# Side-chain swaps in a minibinder against acyl carrier protein

The most distinctive residue at this site is a serine, in the motif where acyl carrier proteins normally bear their phosphopantetheine arm. Our target is an acyl carrier protein from Burkholderiales, and the binder is a helical minibinder of 69 residues.

Target sequence: MNVSRQEIVERLRNIVATRLDVDISPDRIGLTDGFLSVVGIDSVGFIELRYQCEEEFGIRIDENDFVPDNFLNCDVLSGFLLTKLSAL

Starting binder: SDPAWQAEVEAEQRLRRIIAAFIRERLARTTDPERRADIVRRALRMYRRVAADSPELFLRFHEAMGLDQ

Backbone model:
Amino acid sequence: MNVSRQEIVERLRNIVATRLDVDISPDRIGLTDGFLSVVGIDSVGFIELRYQCEEEFGIRIDENDFVPDNFLNCDVLSGFLLTKLSAL
Amino acid sequence: SDPAWQAEVEAEQRLRRIIAAFIRERLARTTDPERRADIVRRALRMYRRVAADSPELFLRFHEAMGLDQ
Repeated sequence: MNVSRQEIVERLRNIVATRLDVDISPDRIGLTDGFLSVVGIDSVGFIELRYQCEEEFGIRIDENDFVPDNFLNCDVLSGFLLTKLSAL
Repeated sequence: SDPAWQAEVEAEQRLRRIIAAFIRERLARTTDPERRADIVRRALRMYRRVAADSPELFLRFHEAMGLDQ
């Protein structure tokens, strides 16, 4: 799959803004805005984010992947997703 | 009883409490019946997905993120 990191970030912004019950437009989600501390994603929101990323990108996010260090913000998560997509 | 089975039961119960708290918090924000039904439906779908996958994995993530009440 040939997906740029910039395209991954745009798709993440749309997932977060439209599917996780946060009151923010995609344009307002900064690359390094913390998903927890700035965007306000809660427990159920992180569950949904995990599964939406699996469906959106056709990957699995298993026990080694579903860790806070991969889900801090768009910058970090897009880098992780790019790595998973490159290994396909 | 078996310690591994007890841990699985406890993880399932903890997951249910977290989902129930989420539902309560979201329902407190709206009186619109369609939105309230949507909140419940989405939360139950998420519960089923996590329960079929790994309640313990979600709980590990939940605790590591500092999302505990």

All structures and binding effects here are predicted, not measured. Each candidate is made from the current lead and compared with it, beginning with the starting binder.

## Candidate 1

Consider the binder swaps F to D at position 22, R to L at position 42 and F to Y at position 61. Predicted affinity is lowered, and the candidate has no reliable docked position.

In the lead, F22 rests against target D42 and V44, R42 pairs with target D21, and F61 nestles among target F46, F66, V67, P68 and F71. An acid beside an acid, a lost salt bridge or a hydroxyl in that hydrophobic pocket could each be responsible.

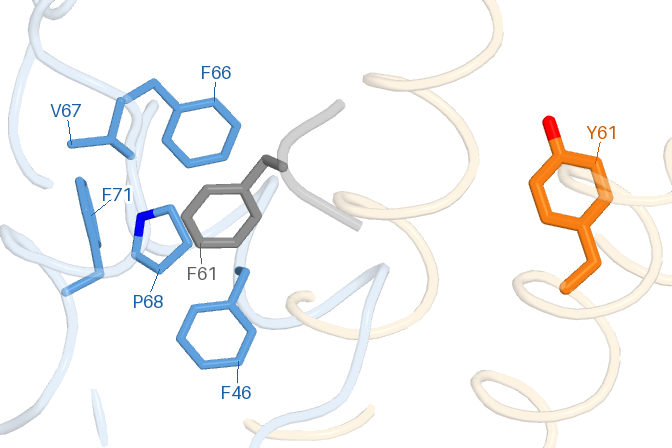
F to Y at position 61, laid onto the lead's pose, with the old side chain gray, the new one orange, and target F46, F66, V67, P68 and F71 blue. Each close-up shows one of several predicted models, with close polar atoms joined by dashes; a bond that most other predictions lack is treated as absent in the text.

## Candidate 2

For this binder, R to N at position 45 is predicted to be binding-neutral. The arginine, on helix 2, forms a salt bridge with target E48, whereas asparagine finds no lasting partner. That bridge seems to contribute little, perhaps because water competes for both charges. The swap is not kept.

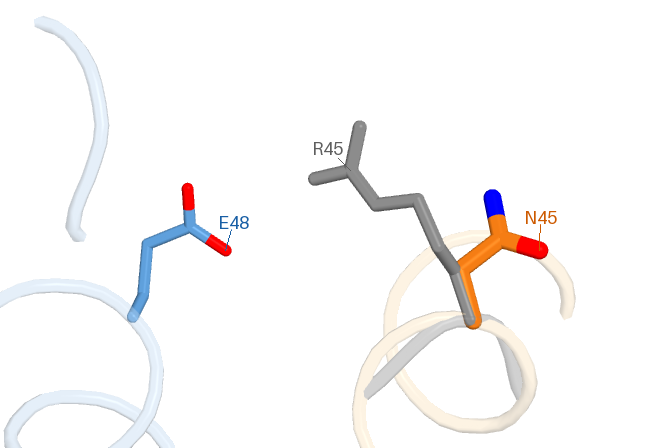
R to N at position 45, with target E48.

## Candidate 3

With V to A at position 50 and A to M at position 64, the binder is expected to grip the target worse. In the lead, V50 meets target I47 and A64 meets target P68. Alanine may leave a gap, or methionine may crowd the proline, but the modelled complex is too uncertain to tell.

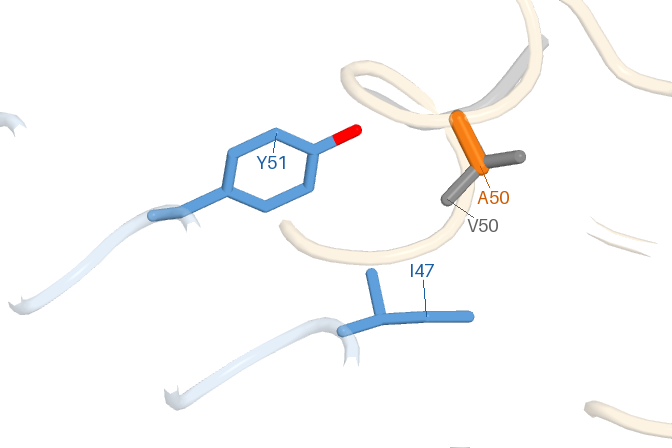
V to A at position 50, with target I47 and Y51.

## Candidate 4

After I to V at position 19, R to S at position 45 and D to S at position 53, predicted binding is worse than that of the current lead.

Binder I19 only grazes target V44, while R45 and D53 form salt bridges with target E48 and R50, respectively. Since the bridge to E48 looked dispensable in candidate 2, I suspect the loss of D53, though no swap is isolated and no dependable pose emerges.

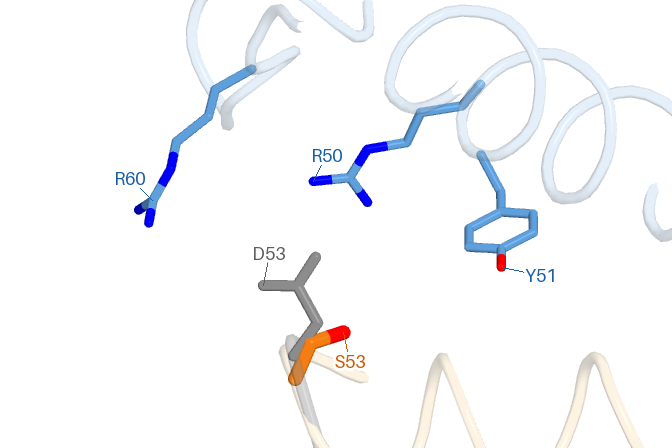
D to S at position 53, with target R50, Y51 and R60.

## Candidate 5

The swap M to L at position 46 registers as a predicted affinity gain. Methionine lies against target V44, I47 and E48, whereas leucine meets I47, E48 and Y51. Binder V50 also reaches target Y51, although binder H62 loses its hydrogen bond to target S43.

Leucine is branched and less flexible, so it may settle against this target helix at a lower entropic cost. This candidate becomes the current lead.

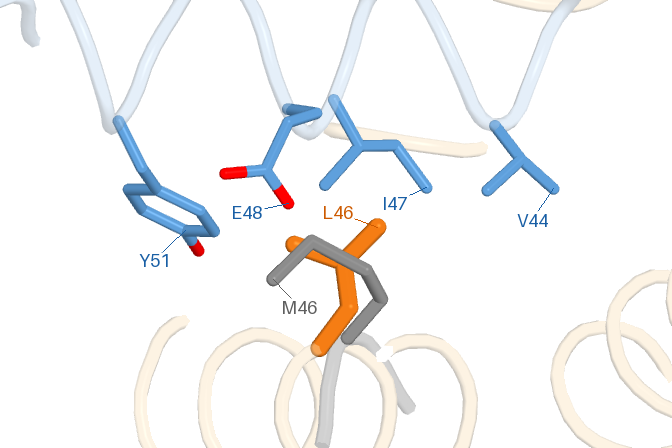
M to L at position 46, with target V44, I47, E48 and Y51.

## Candidate 6

With F to V at position 61, the computed affinity falls. Phenylalanine reaches from helix 3 into the pocket between target F46 and the stretch from F66 to F71. The valine variant cannot be placed with confidence; its side chain is probably too short, and valine is also a poorer helix former.

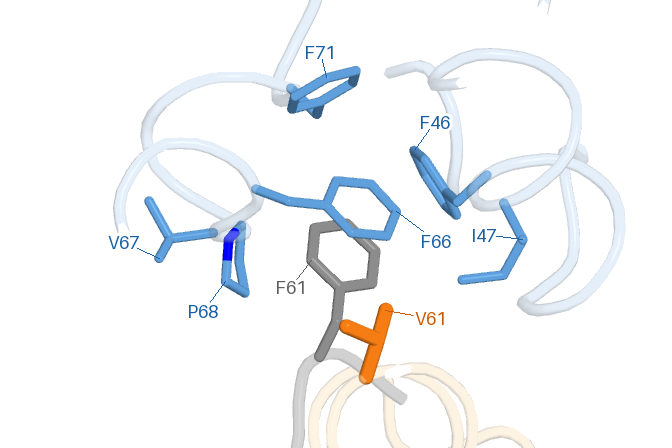
F to V at position 61, with target F46, I47, F66, V67, P68 and F71.

## Candidate 7

Consider R to M at position 49, V to W at position 50 and F to M at position 61. Relative to the current lead, predicted affinity is sharply lowered.

In the lead, R49 leans on target Y51 and pairs with target E55, V50 touches target I47 and Y51, and F61 occupies the pocket. The swaps remove a charge, add considerable bulk and replace the ring with a flexible chain. With no trustworthy pose, all remain suspects.

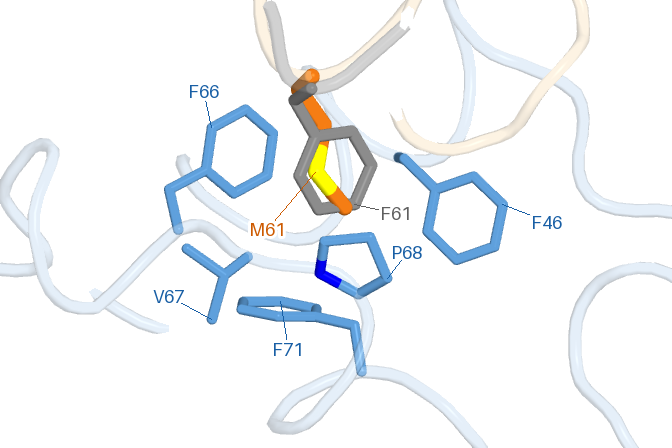
F to M at position 61, with target F46, F66, V67, P68 and F71.

## Candidate 8

For this binder, combining F to I at position 22, L to A at position 46 and F to A at position 61 hinders predicted binding.

The lead's F22 covers target D42 and V44, L46 lies along target I47, E48 and Y51, and F61 fills the pocket. The new arrangement is unresolved. The alanines give up much nonpolar surface, a plausible cause, but the isoleucine's effect cannot be separated from theirs.

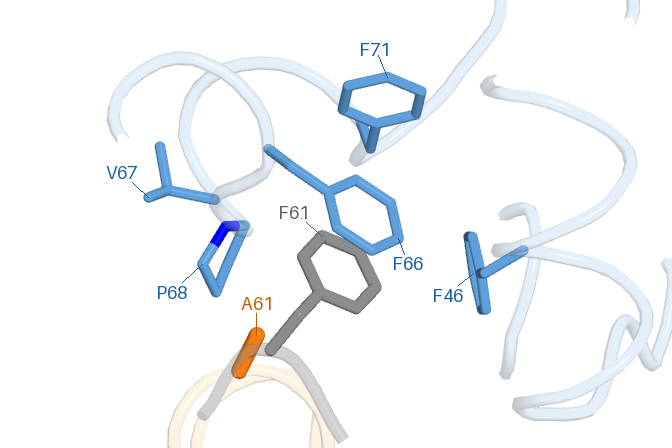
F to A at position 61, with target F46, F66, V67, P68 and F71.

## Candidate 9

With I to F at position 19 and M to L at position 65, the binder is predicted to grip the target far better. Where I19 only brushed target V44, F19 sits properly against it. L65 keeps methionine's contacts with target F46 and P68, and exchanges target L36 for S43.

Elsewhere, binder F58 reaches target V44 and binder H62 regains its hydrogen bond to target S43. Binder R42 loses a hydrogen bond to the backbone of target R19, while binder R49 and V50 let go of target E55 and Y51, respectively. Closer packing around target S43 and V44 may outweigh those losses, though neither swap can be credited alone. Both are carried forward in the new lead.

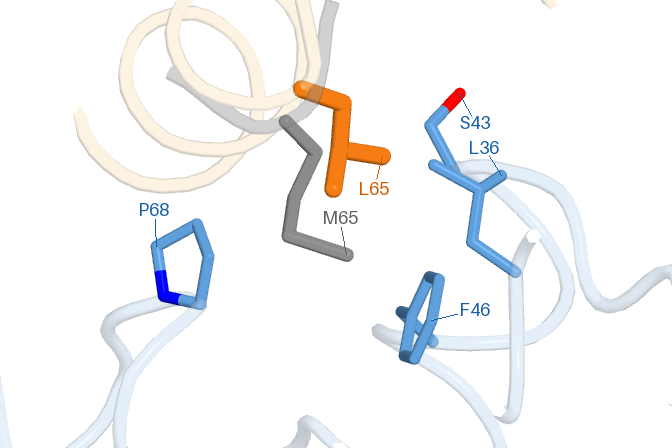
M to L at position 65, with target L36, S43, F46 and P68.

## Candidate 10

After Q to R at position 13, F to I at position 22 and L to A at position 57, modelled binding is better than that of the current lead.

Neither residue at position 13 steadily engages the target. I22 retains target D42 and V44 and adds S43, while A57 keeps target E63 but gives up F66. Binder R26 gains a salt bridge with target D21 and packing against D21 and V44. Binder E25 no longer sits close to the like-charged target D42, and binder F58 leaves target V44.

Better charge pairing along the target's acidic loops may explain the gain, but the swaps share the credit. This becomes the current lead.

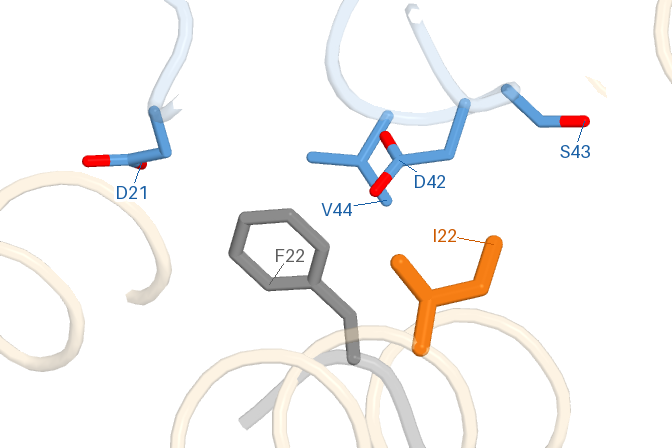
F to I at position 22, with target D21, D42, S43 and V44.

## Candidate 11

The swap F to A at position 61 registers as a large predicted affinity loss. Alanine retains target F66 but cannot reach F46, V67, P68 or F71, presumably leaving the pocket mostly empty. A new hydrogen bond from binder R29 to the backbone of target D21 does not compensate, nor does binder L67 meeting target S43.

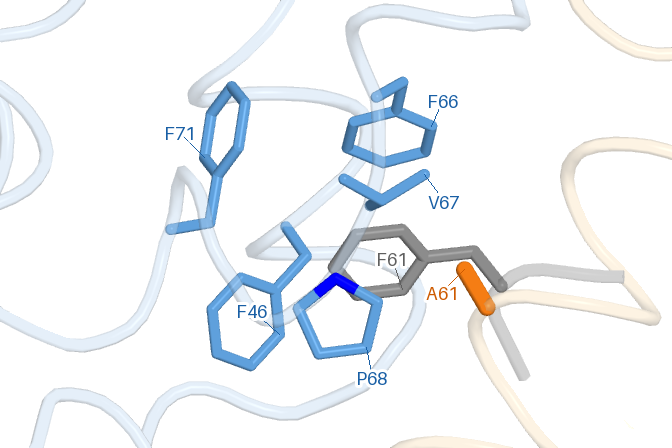
F to A at position 61, with target F46, F66, V67, P68 and F71.

## Candidate 12

With L to A at position 46 and F to A at position 61, the computed affinity falls steeply, and no convincing complex emerges. In the lead, L46 spans target V44, I47, E48 and Y51, so the swaps remove packing from both that helix and the pocket. Losing F61 alone is already very costly, which leaves the leucine's share unknown.

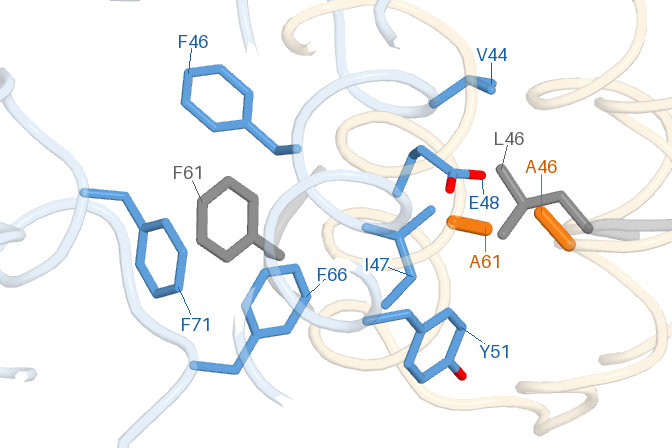
L to A at position 46 and F to A at position 61, laid onto the lead's pose, with target V44, F46, I47, E48, Y51, F66 and F71.

## Candidate 13

Consider F to W at position 61. Predicted affinity is greatly lowered. Tryptophan touches the same pocket residues as phenylalanine, but binder V50 loses target I47, D53 loses its salt bridge with target R50, and A57 loses target E63. My reading is that the larger ring fits only by displacing the neighbouring interface.

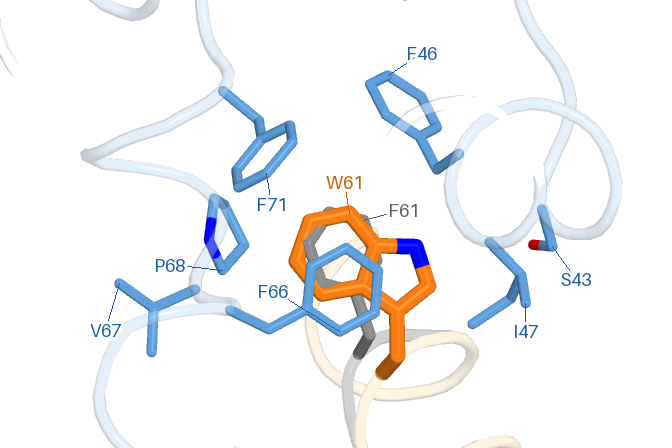
F to W at position 61, with target S43, F46, I47, F66, V67, P68 and F71.

## Candidate 14

For this binder, A to Y at position 57 is predicted to hinder binding. Alanine touches only target E63; tyrosine keeps that contact, adds a hydrogen bond to it and lies against target R50. The contacts do not explain the loss, though shielding those charged residues from water may carry a cost.

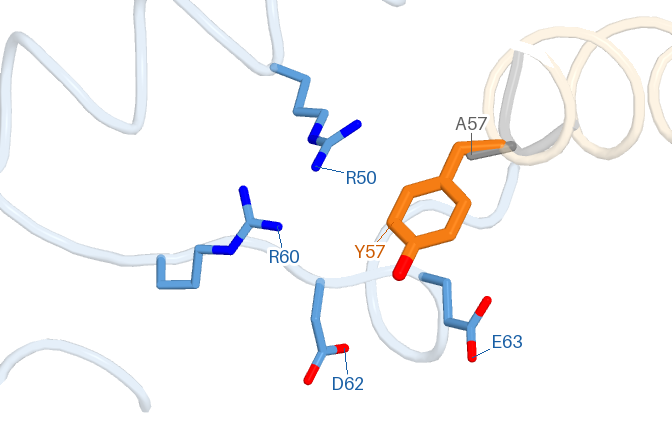
A to Y at position 57, with target R50, R60, D62 and E63.

## Candidate 15

With T to D at position 31 and F to Q at position 61, the modelled binder grips the target far worse. Position 31, in a binder loop, has no persistent target contact before or after. Q61 keeps target F66, V67 and P68 but loses F46 and F71, and binder D53 loses its bridge to target R50. A polar amide probably suits this pocket poorly, although both swaps could contribute.

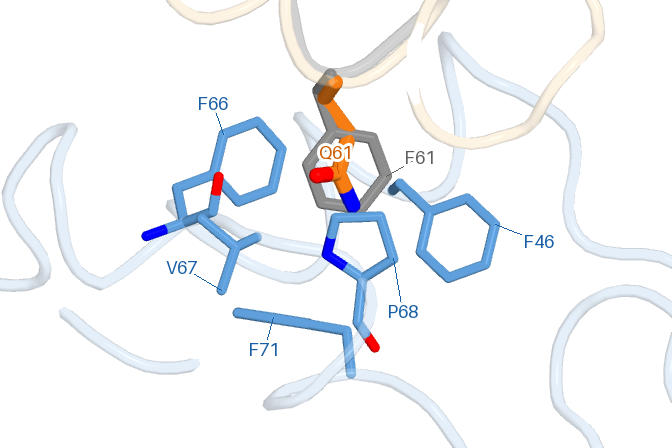
F to Q at position 61, with target F46, F66, V67, P68 and F71.

## Candidate 16

After F to Q at position 61 alone, predicted binding is worse than that of the current lead. Contact with target F46 and F71 again disappears, but binder D53 keeps its bridge. Glutamine is thus enough to cause a loss. The larger drop in candidate 15 suggests that binder D31 adds an indirect penalty.

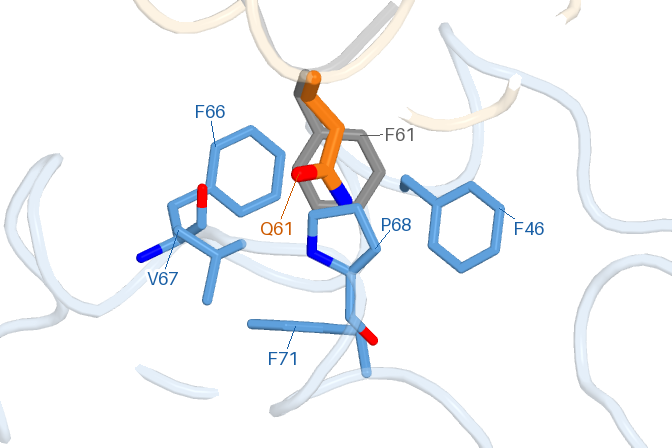
F to Q at position 61, with target F46, F66, V67, P68 and F71.

## Candidate 17

Together, F to I at position 58 and A to W at position 64 register as a large predicted affinity loss. I58 keeps target I47 but trades S43 for F66, while W64 adds target V67 to P68. Binder F19, R49 and L67 also gain contacts with target I47, E55 and S43, respectively.

These gains do not account for the result. The missing phenyl ring or the tryptophan's bulk may seat helix 3 less well.

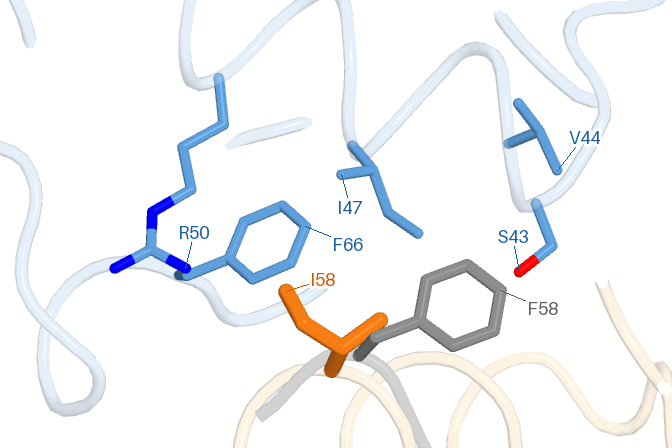
F to I at position 58, with target S43, V44, I47, R50 and F66.

## Candidate 18

With R to I at position 60, the predicted affinity falls sharply, and the binder's placement becomes uncertain. In the lead, R60 forms a salt bridge with target E63, which isoleucine cannot make. That pair may hold helix 3 in register beside the pocket, and a beta-branched replacement may also weaken the helix.

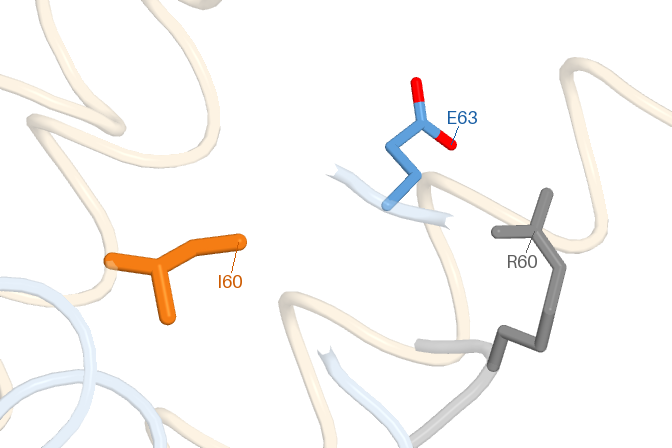
R to I at position 60, laid onto the lead's pose, with target E63.

## What this target wants

The best design overall is candidate 10, predicted to bind far better than the start. It carries R13, F19, I22, L46, A57 and L65.

Final binder: SDPAWQAEVEAERRLRRIFAAIIRERLARTTDPERRADIVRRALRLYRRVAADSPEAFLRFHEALGLDQ

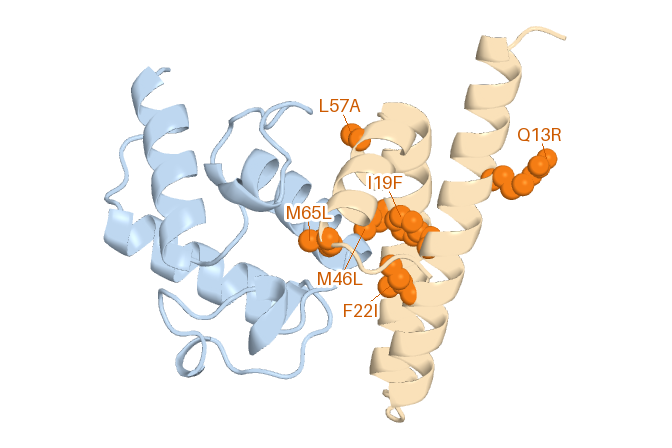
The final complex, with the target pale blue, the binder pale orange and side chains that differ from the start as orange spheres.

The predictions favor phenylalanine at binder position 61, in the pocket formed by target F46, F66, V67, P68 and F71. Smaller, larger and polar replacements each fare worse as single swaps. They also favor leucine over methionine at position 46, along the target helix bearing I47 and Y51, and arginine at position 60, opposite target E63.

Around target S43 and V44, the favored binder surface is largely nonpolar, built from F19, I22, F58 and L65, with H62 supplying a hydrogen bond. Compact side chains appear to suit binder positions 50, 57 and 64. Most of these preferences rest on combined swaps, so they are less certain.

Complementary charges complete the modelled interface: binder R26 and R42 face the target's acidic loops, and binder D53 faces target R50. Salt bridges seem unequal in value, since the one to target E48 can go with little predicted effect. The predictions argue against replacing binder F61, removing the charge at position 60, or adding large aromatics at positions 50, 57 and 64, even where the extra bulk makes new contacts.